The target was a lipocalin-like domain-containing protein from Cytophagales.

Target sequence: MKKLNTFFAGLMLLLLSLQVNAQTKKGVDYFEGKWKIAIPGTPLGDLKRLIILEKKDNGLSGVVKDDATGKEIAKISKVEVKDNEITIYYNANDVDAVLLLTRKDDEHVAGNLLEAYTVEGIRVKE

Starting nanobody, numbered sequentially along the chain: QVQLVESGGGLVQVGGSLRLSCVVSGSISNILIIGWYRQAPGKRREMVADIASSGGTAYAGSVKGRFTISRDNAKKTSYLQMNNVKPEDTGVYYCRLIARDSYWGQGTQVTVSS

Folding the sequences together gives this model.
């Protein structure tokens, strides 16, 4: 004899609806927020940056800061957004920098600066 | 107009030495980094060595202890001293400078023969 408790049936339907409504963040929704970026082994030393990305006009904008001091290094000129990758353009110390970040998992990114220096990054939780 | 001219490439025997030069000409200031990259057939271009205006350097792990980069800021020139060369050092070597924009030279071939 099958007994279906109304409470367990309701919970099962809620879990199914949560599973159906679960969405993997991508693009703007994934990359929005704050990221600690490490750029080791450059001729200028090991660099650490805080990247702050905010939604703007269906894309992203933001700033680049020195992670240790919090000093603003540059305002971001442009962000090109793909589902699992962004390209961040900014000018710092009269150099037009190009920073590529690729999604690794929900909290990690990897990529490069100027097609040369390896970059690793981790999401800052609020 | 900015031009980068590499020189010093050629044929070198395994274990030998070669010195590459990159001369930057034209109206450019604030050259932050001058570097050397290489591309072997069928491979992506890789950084070999970089030197900043301050004198700081970075090297690929495969060349540390064998290659030395230097620069002369007054002459806008970078040098790559390649010692104890190996077959895997064969490729086209490109000078790159990082200023406001990035600029690339035309490349110079280095061929390491046994």

Every structure and effect on binding here is a model's prediction, presumably a sensible guess but never measured.

## Round 1: T57I and A58V

In the binder's CDR2 loop, A58 rested against target T42 and P43, which T57 only grazed. The pair of swaps scored below the starting design, which remained the incumbent. The variant could not be placed reliably, leaving the cause unclear.

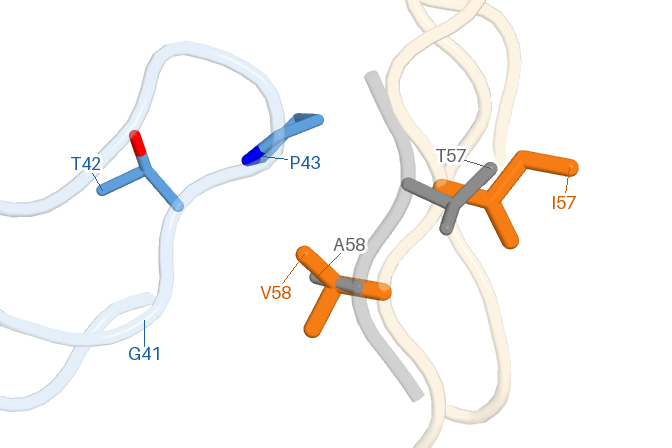
A58V and T57I near target G41, T42 and P43, with old side chains gray, new ones orange and target residues blue. The close-ups each come from a single predicted structure, whose polar contacts are dashed; the text counts only contacts that most of the models share.

## Round 2: R96S and D101E

In CDR3, binder R96 hydrogen-bonded to the backbone of target L114, while D101 sat near the like-charged target D96. This variant ranked far worse, and its binding geometry was uncertain. Serine was probably too short to keep arginine's bond, and glutamate retained the negative charge.

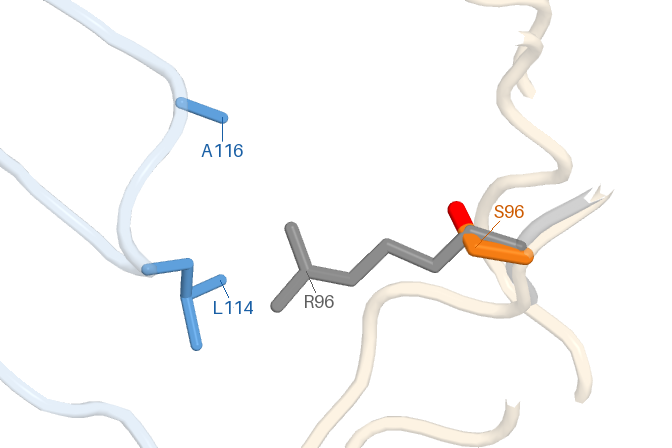
R96S laid onto the earlier pose, beside target L114 and A116.

## Round 3: I51L and A58N

Binder I51 brushed target P43, and A58 lay against target T42 and P43. The swaps were predicted to weaken binding greatly. No trustworthy pose emerged, but polar asparagine may have suited the proline surface poorly, or leucine may have disturbed CDR2.

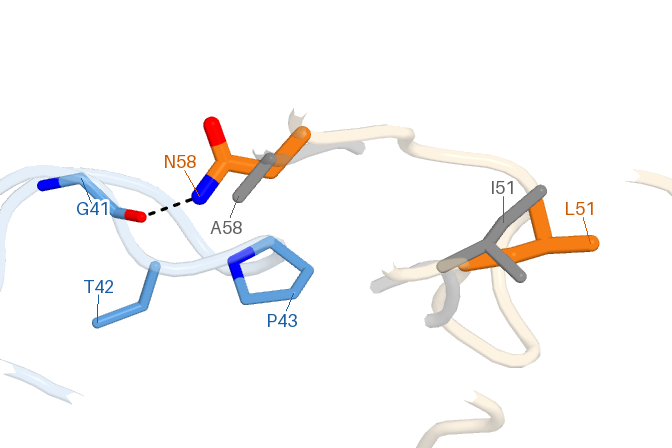
A58N and I51L with target G41, T42 and P43.

## Round 4: N30Q and I33T

In CDR1, N30 skimmed target D94 and I33 packed against target P43. The result scored far below the incumbent, with no dependable pose. Smaller, more polar threonine plausibly covered the proline ring less well, though N30Q could have contributed.

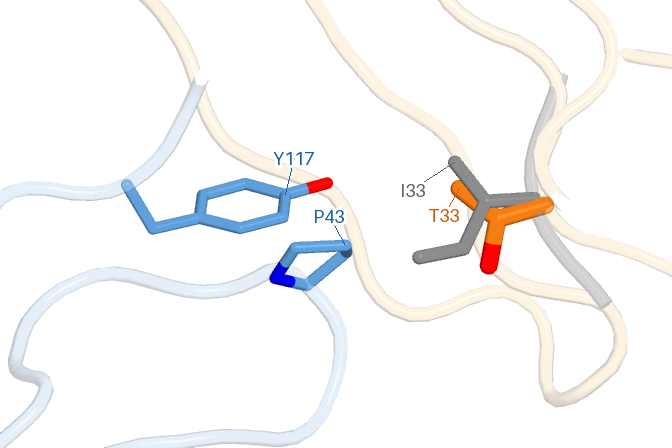
I33T laid onto the earlier pose, beside target P43 and Y117.

## Round 5: I33L and G56M

Binder I33 leaned on target P43, which G56 scarcely reached. These swaps were predicted to be very harmful, and the binder's placement was uncertain. Leucine is just as hydrophobic as isoleucine, so perhaps the branching mattered, or CDR2 needed glycine's flexibility.

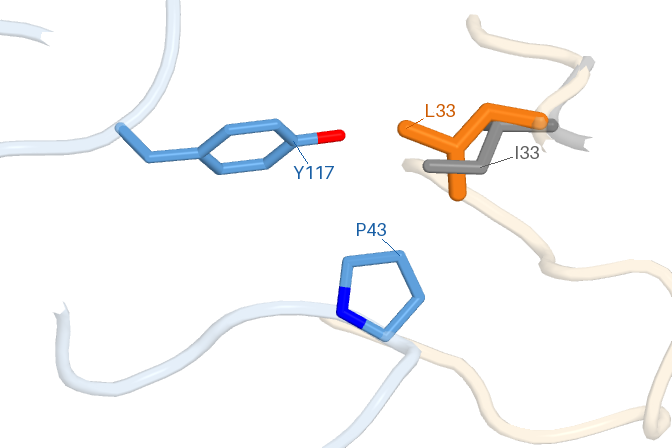
I33L laid onto the earlier pose, next to target P43 and Y117.

## Round 6: S54N and A99N

S54 in CDR2 had no consistent partner, and A99 in CDR3 lightly touched target D94, V95 and D96. The variant ranked better and became the incumbent.

The pose shifted, with N54 grazing target L44 and N99 grazing target D96 and L114. Binder R96 gained a hydrogen bond to the backbone of target E115, I98 reached target A116, and R100 met target V98. Binder D101 no longer sat near target D96. Those changes may have outweighed losing A58's contact with target T42 and R100's backbone bond to target D96.

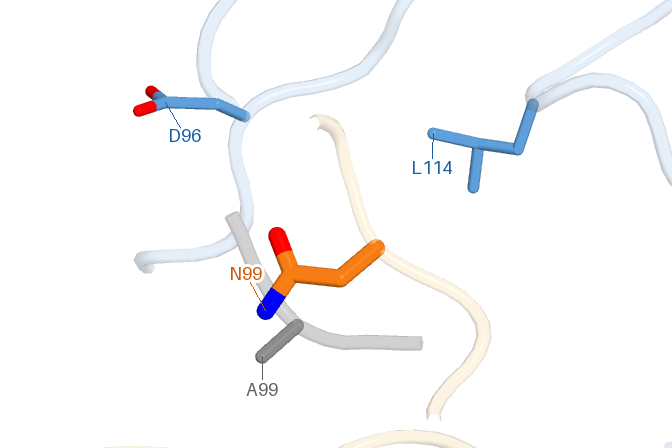
A99N near target D96 and L114, with the old binder laid onto the new pose.

## Round 7: L32F and G56L

Binder L32 sat against target V95, and G56 was at the edge of target P43. The pair was predicted to destabilize the complex. F32 still met target V95, and L56 now packed against target P43 and L44, so the contacts did not explain the drop.

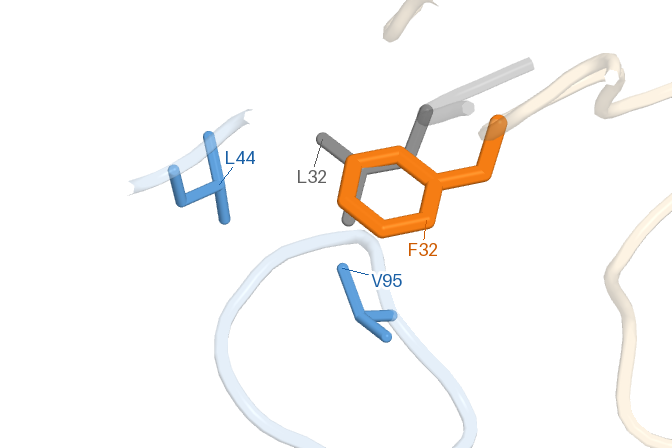
L32F beside target L44 and V95.

## Round 8: N30G and G56N

Both binder residues made only glancing contact, N30 with target D94 and G56 with target P43. The design ranked far worse and had no reliable pose. Adding a glycine to one loop and removing one from another may have changed their shapes.

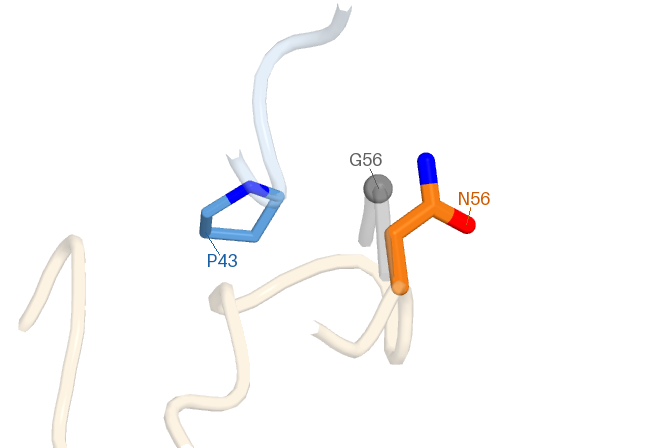
G56N next to target P43.

## Round 9: I98Y and R100N

Binder I98 nestled against target L114, A116 and Y117, while R100 lay along target Y89, D96 and V98. The variant scored below the incumbent.

In a shifted pose, Y98 kept target L114 and formed a backbone hydrogen bond with target D96. N100 bonded to target N91 and D96, and binder M47 and A58 met target Y117. The new contacts apparently did not make up for reduced packing at position 98 and R96's lost bond to target E115.

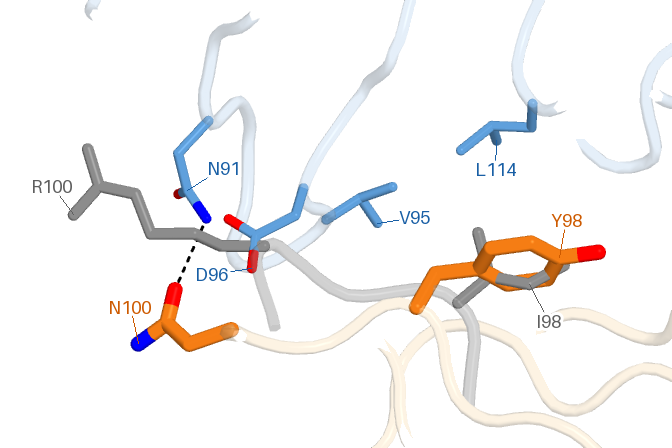
I98Y and R100N near target N91, V95, D96 and L114, with the old binder laid onto the new pose.

## Round 10: I98F and N99R

Binder I98 covered target L114, A116 and Y117, and N99 brushed target D96 and L114. The swaps were predicted to weaken binding sharply. F98 kept target L114 and A116 but lost Y117, while R99 only skimmed target D94 and D96. A rigid ring may have fitted poorly, but these modest changes hardly explained so large a fall.

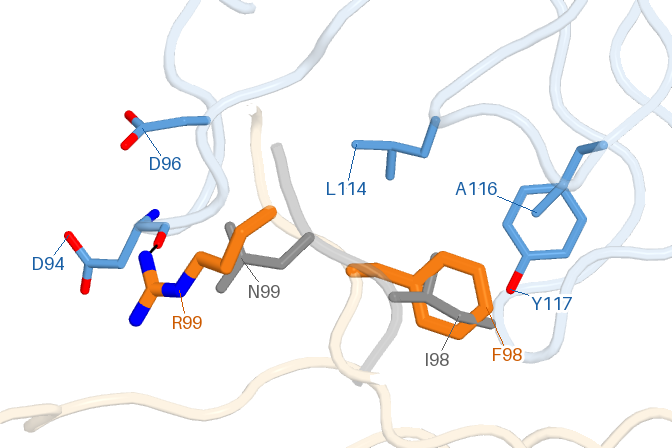
I98F and N99R with target D94, D96, L114, A116 and Y117.

## Round 11: N99A and D101K

Binder N99 grazed target D96 and L114, and D101 had no steady partner. Restoring alanine and reversing the charge was predicted to stabilize the complex, giving a new incumbent that carried S54N and D101K.

A99 lightly touched target D94, V95 and D96, and K101 just reached target D96. Binder R100 regained its backbone bond to that aspartate and A58 returned to target T42, although I98 lost target A116 and Y117, and R96 lost target E115. Positive charge probably suited this acidic stretch, but neither swap was tested alone.

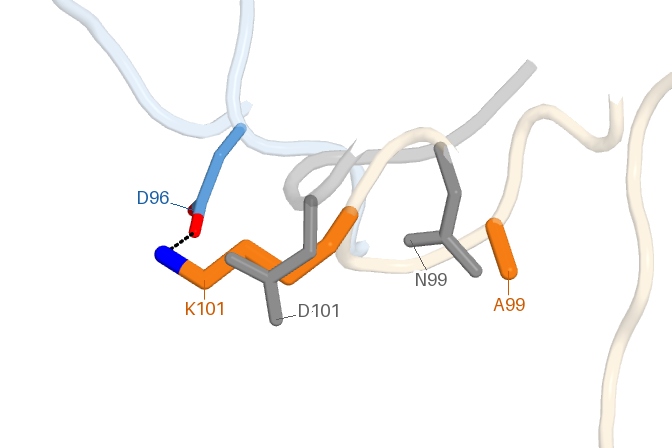
N99A and D101K near target D96, with the old binder laid onto the new pose.

## Round 12: G56M and S102Y

Binder G56 skimmed target P43, and S102 skimmed target L114. This pair ranked worse. Y102 packed against target L114 and E115, and both it and binder W104 hydrogen-bonded to that glutamate. I98 also gained packing, while M56 added little. However, L32 lost target V95 and A52 lost target L44, so gains around CDR3 may have come at the other loops' expense.

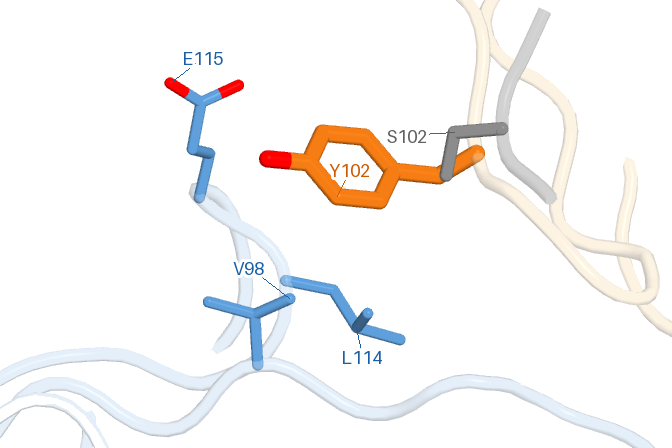
S102Y with target V98, L114 and E115.

## Round 13: L32F and G56S

Binder L32 now spanned target L44 and V95, with G56 still on the fringe of target P43. The swaps were predicted to be harmful. Both new residues kept the same partners, but binder A52 lost target L44. The larger ring or the loss of glycine may have nudged CDR2.

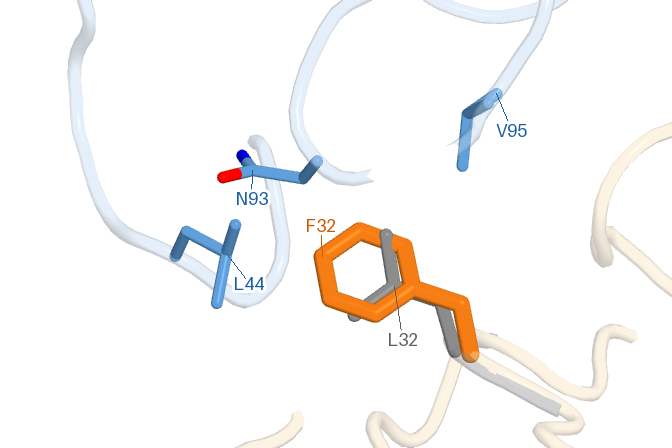
L32F beside target L44, N93 and V95.

## Round 14: A52F and K101Y

Binder A52 fitted against target P43 and L44, and K101 brushed target D96. The variant scored far below the incumbent and could not be positioned with confidence. Phenylalanine probably crowded a small space, while tyrosine removed a positive charge near the aspartate.

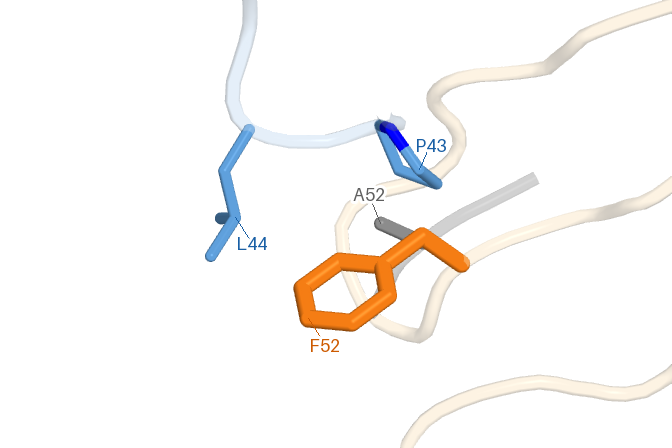
A52F next to target P43 and L44.

## Round 15: G56A and I98S

Binder G56 grazed target P43, and I98 rested on target L114. The pair was predicted to destabilize the complex severely, leaving the pose uncertain. Small, polar serine likely gave up hydrophobic packing, though replacing glycine may also have hurt.

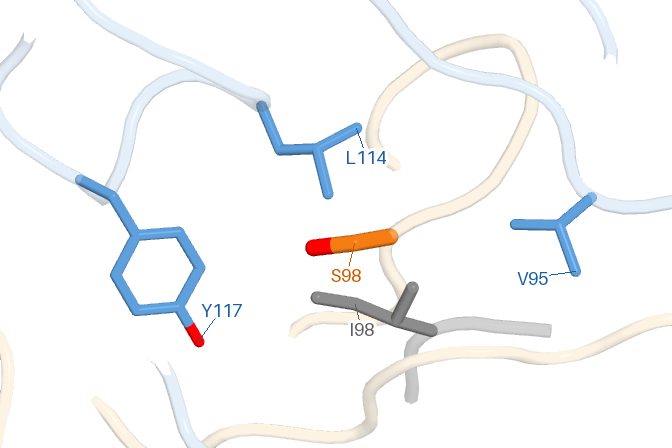
I98S with target V95, L114 and Y117.

## Round 16: A58V and R100K

Binder A58 lay on target T42 and P43, while R100 held target D96 through packing, a backbone hydrogen bond and a salt bridge. The swaps were predicted to strengthen binding, and both were kept.

V58 extended its packing to target G41, K100 preserved arginine's interactions with target D96, and I98 regained target Y117. Valine plausibly covered the target loop more fully, though lysine may share the credit. A58V had also appeared in round 1, suggesting that T57I or the earlier background caused that loss.

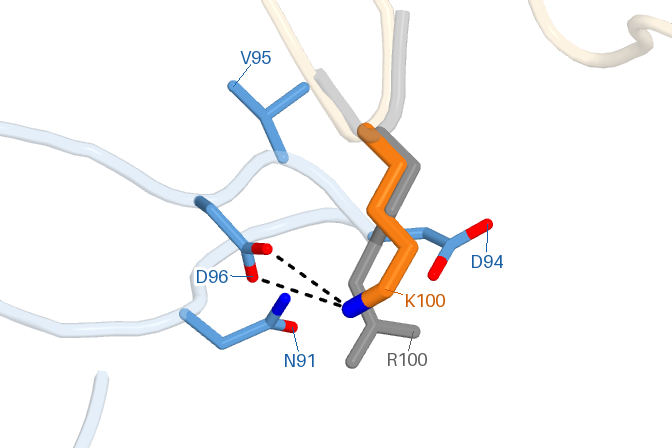
R100K with target N91, D94, V95 and D96.

## What the predictions favor

The best design came from round 16. It carried S54N, A58V, R100K and D101K, ranked far better than the start, and had a confidently predicted interface.

Final sequence: QVQLVESGGGLVQVGGSLRLSCVVSGSISNILIIGWYRQAPGKRREMVADIASNGGTVYAGSVKGRFTISRDNAKKTSYLQMNNVKPEDTGVYYCRLIAKKSYWGQGTQVTVSS

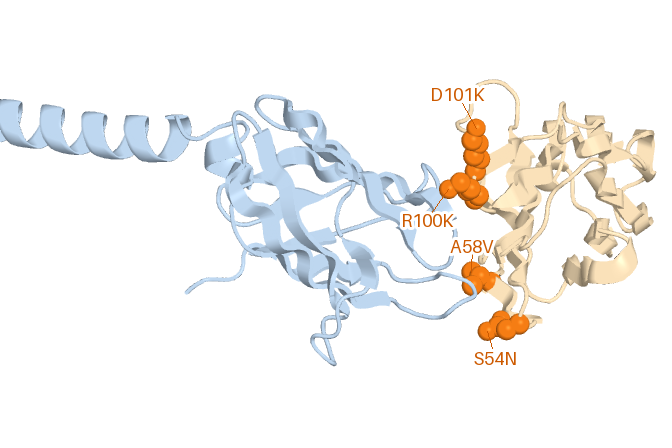
The final complex, with the target pale blue, the binder pale orange and side chains that differ from the start as orange spheres.

Around the target's G41–L44 loop, the predictions favor compact nonpolar side chains: binder I33, A52 and V58 against target P43, with L32 bridging target L44 and V95. Nearby, binder D50 hydrogen-bonds to target Y117. In CDR3, they favor aliphatic I98 against target L114 and Y117, and the long R96 reaching that leucine's backbone. Near target D96 they favor positive charge at binder positions 100 and 101, with position 100 supplying a salt bridge and a backbone bond.

They argue against aromatic rings at binder positions 32, 52 and 98, small polar residues at 33, 58, 96 and 98, and replacing G56, since every variant that did so ranked lower. Because swaps came in pairs, these preferences remain inferences. Extra contacts alone did not guarantee a better prediction.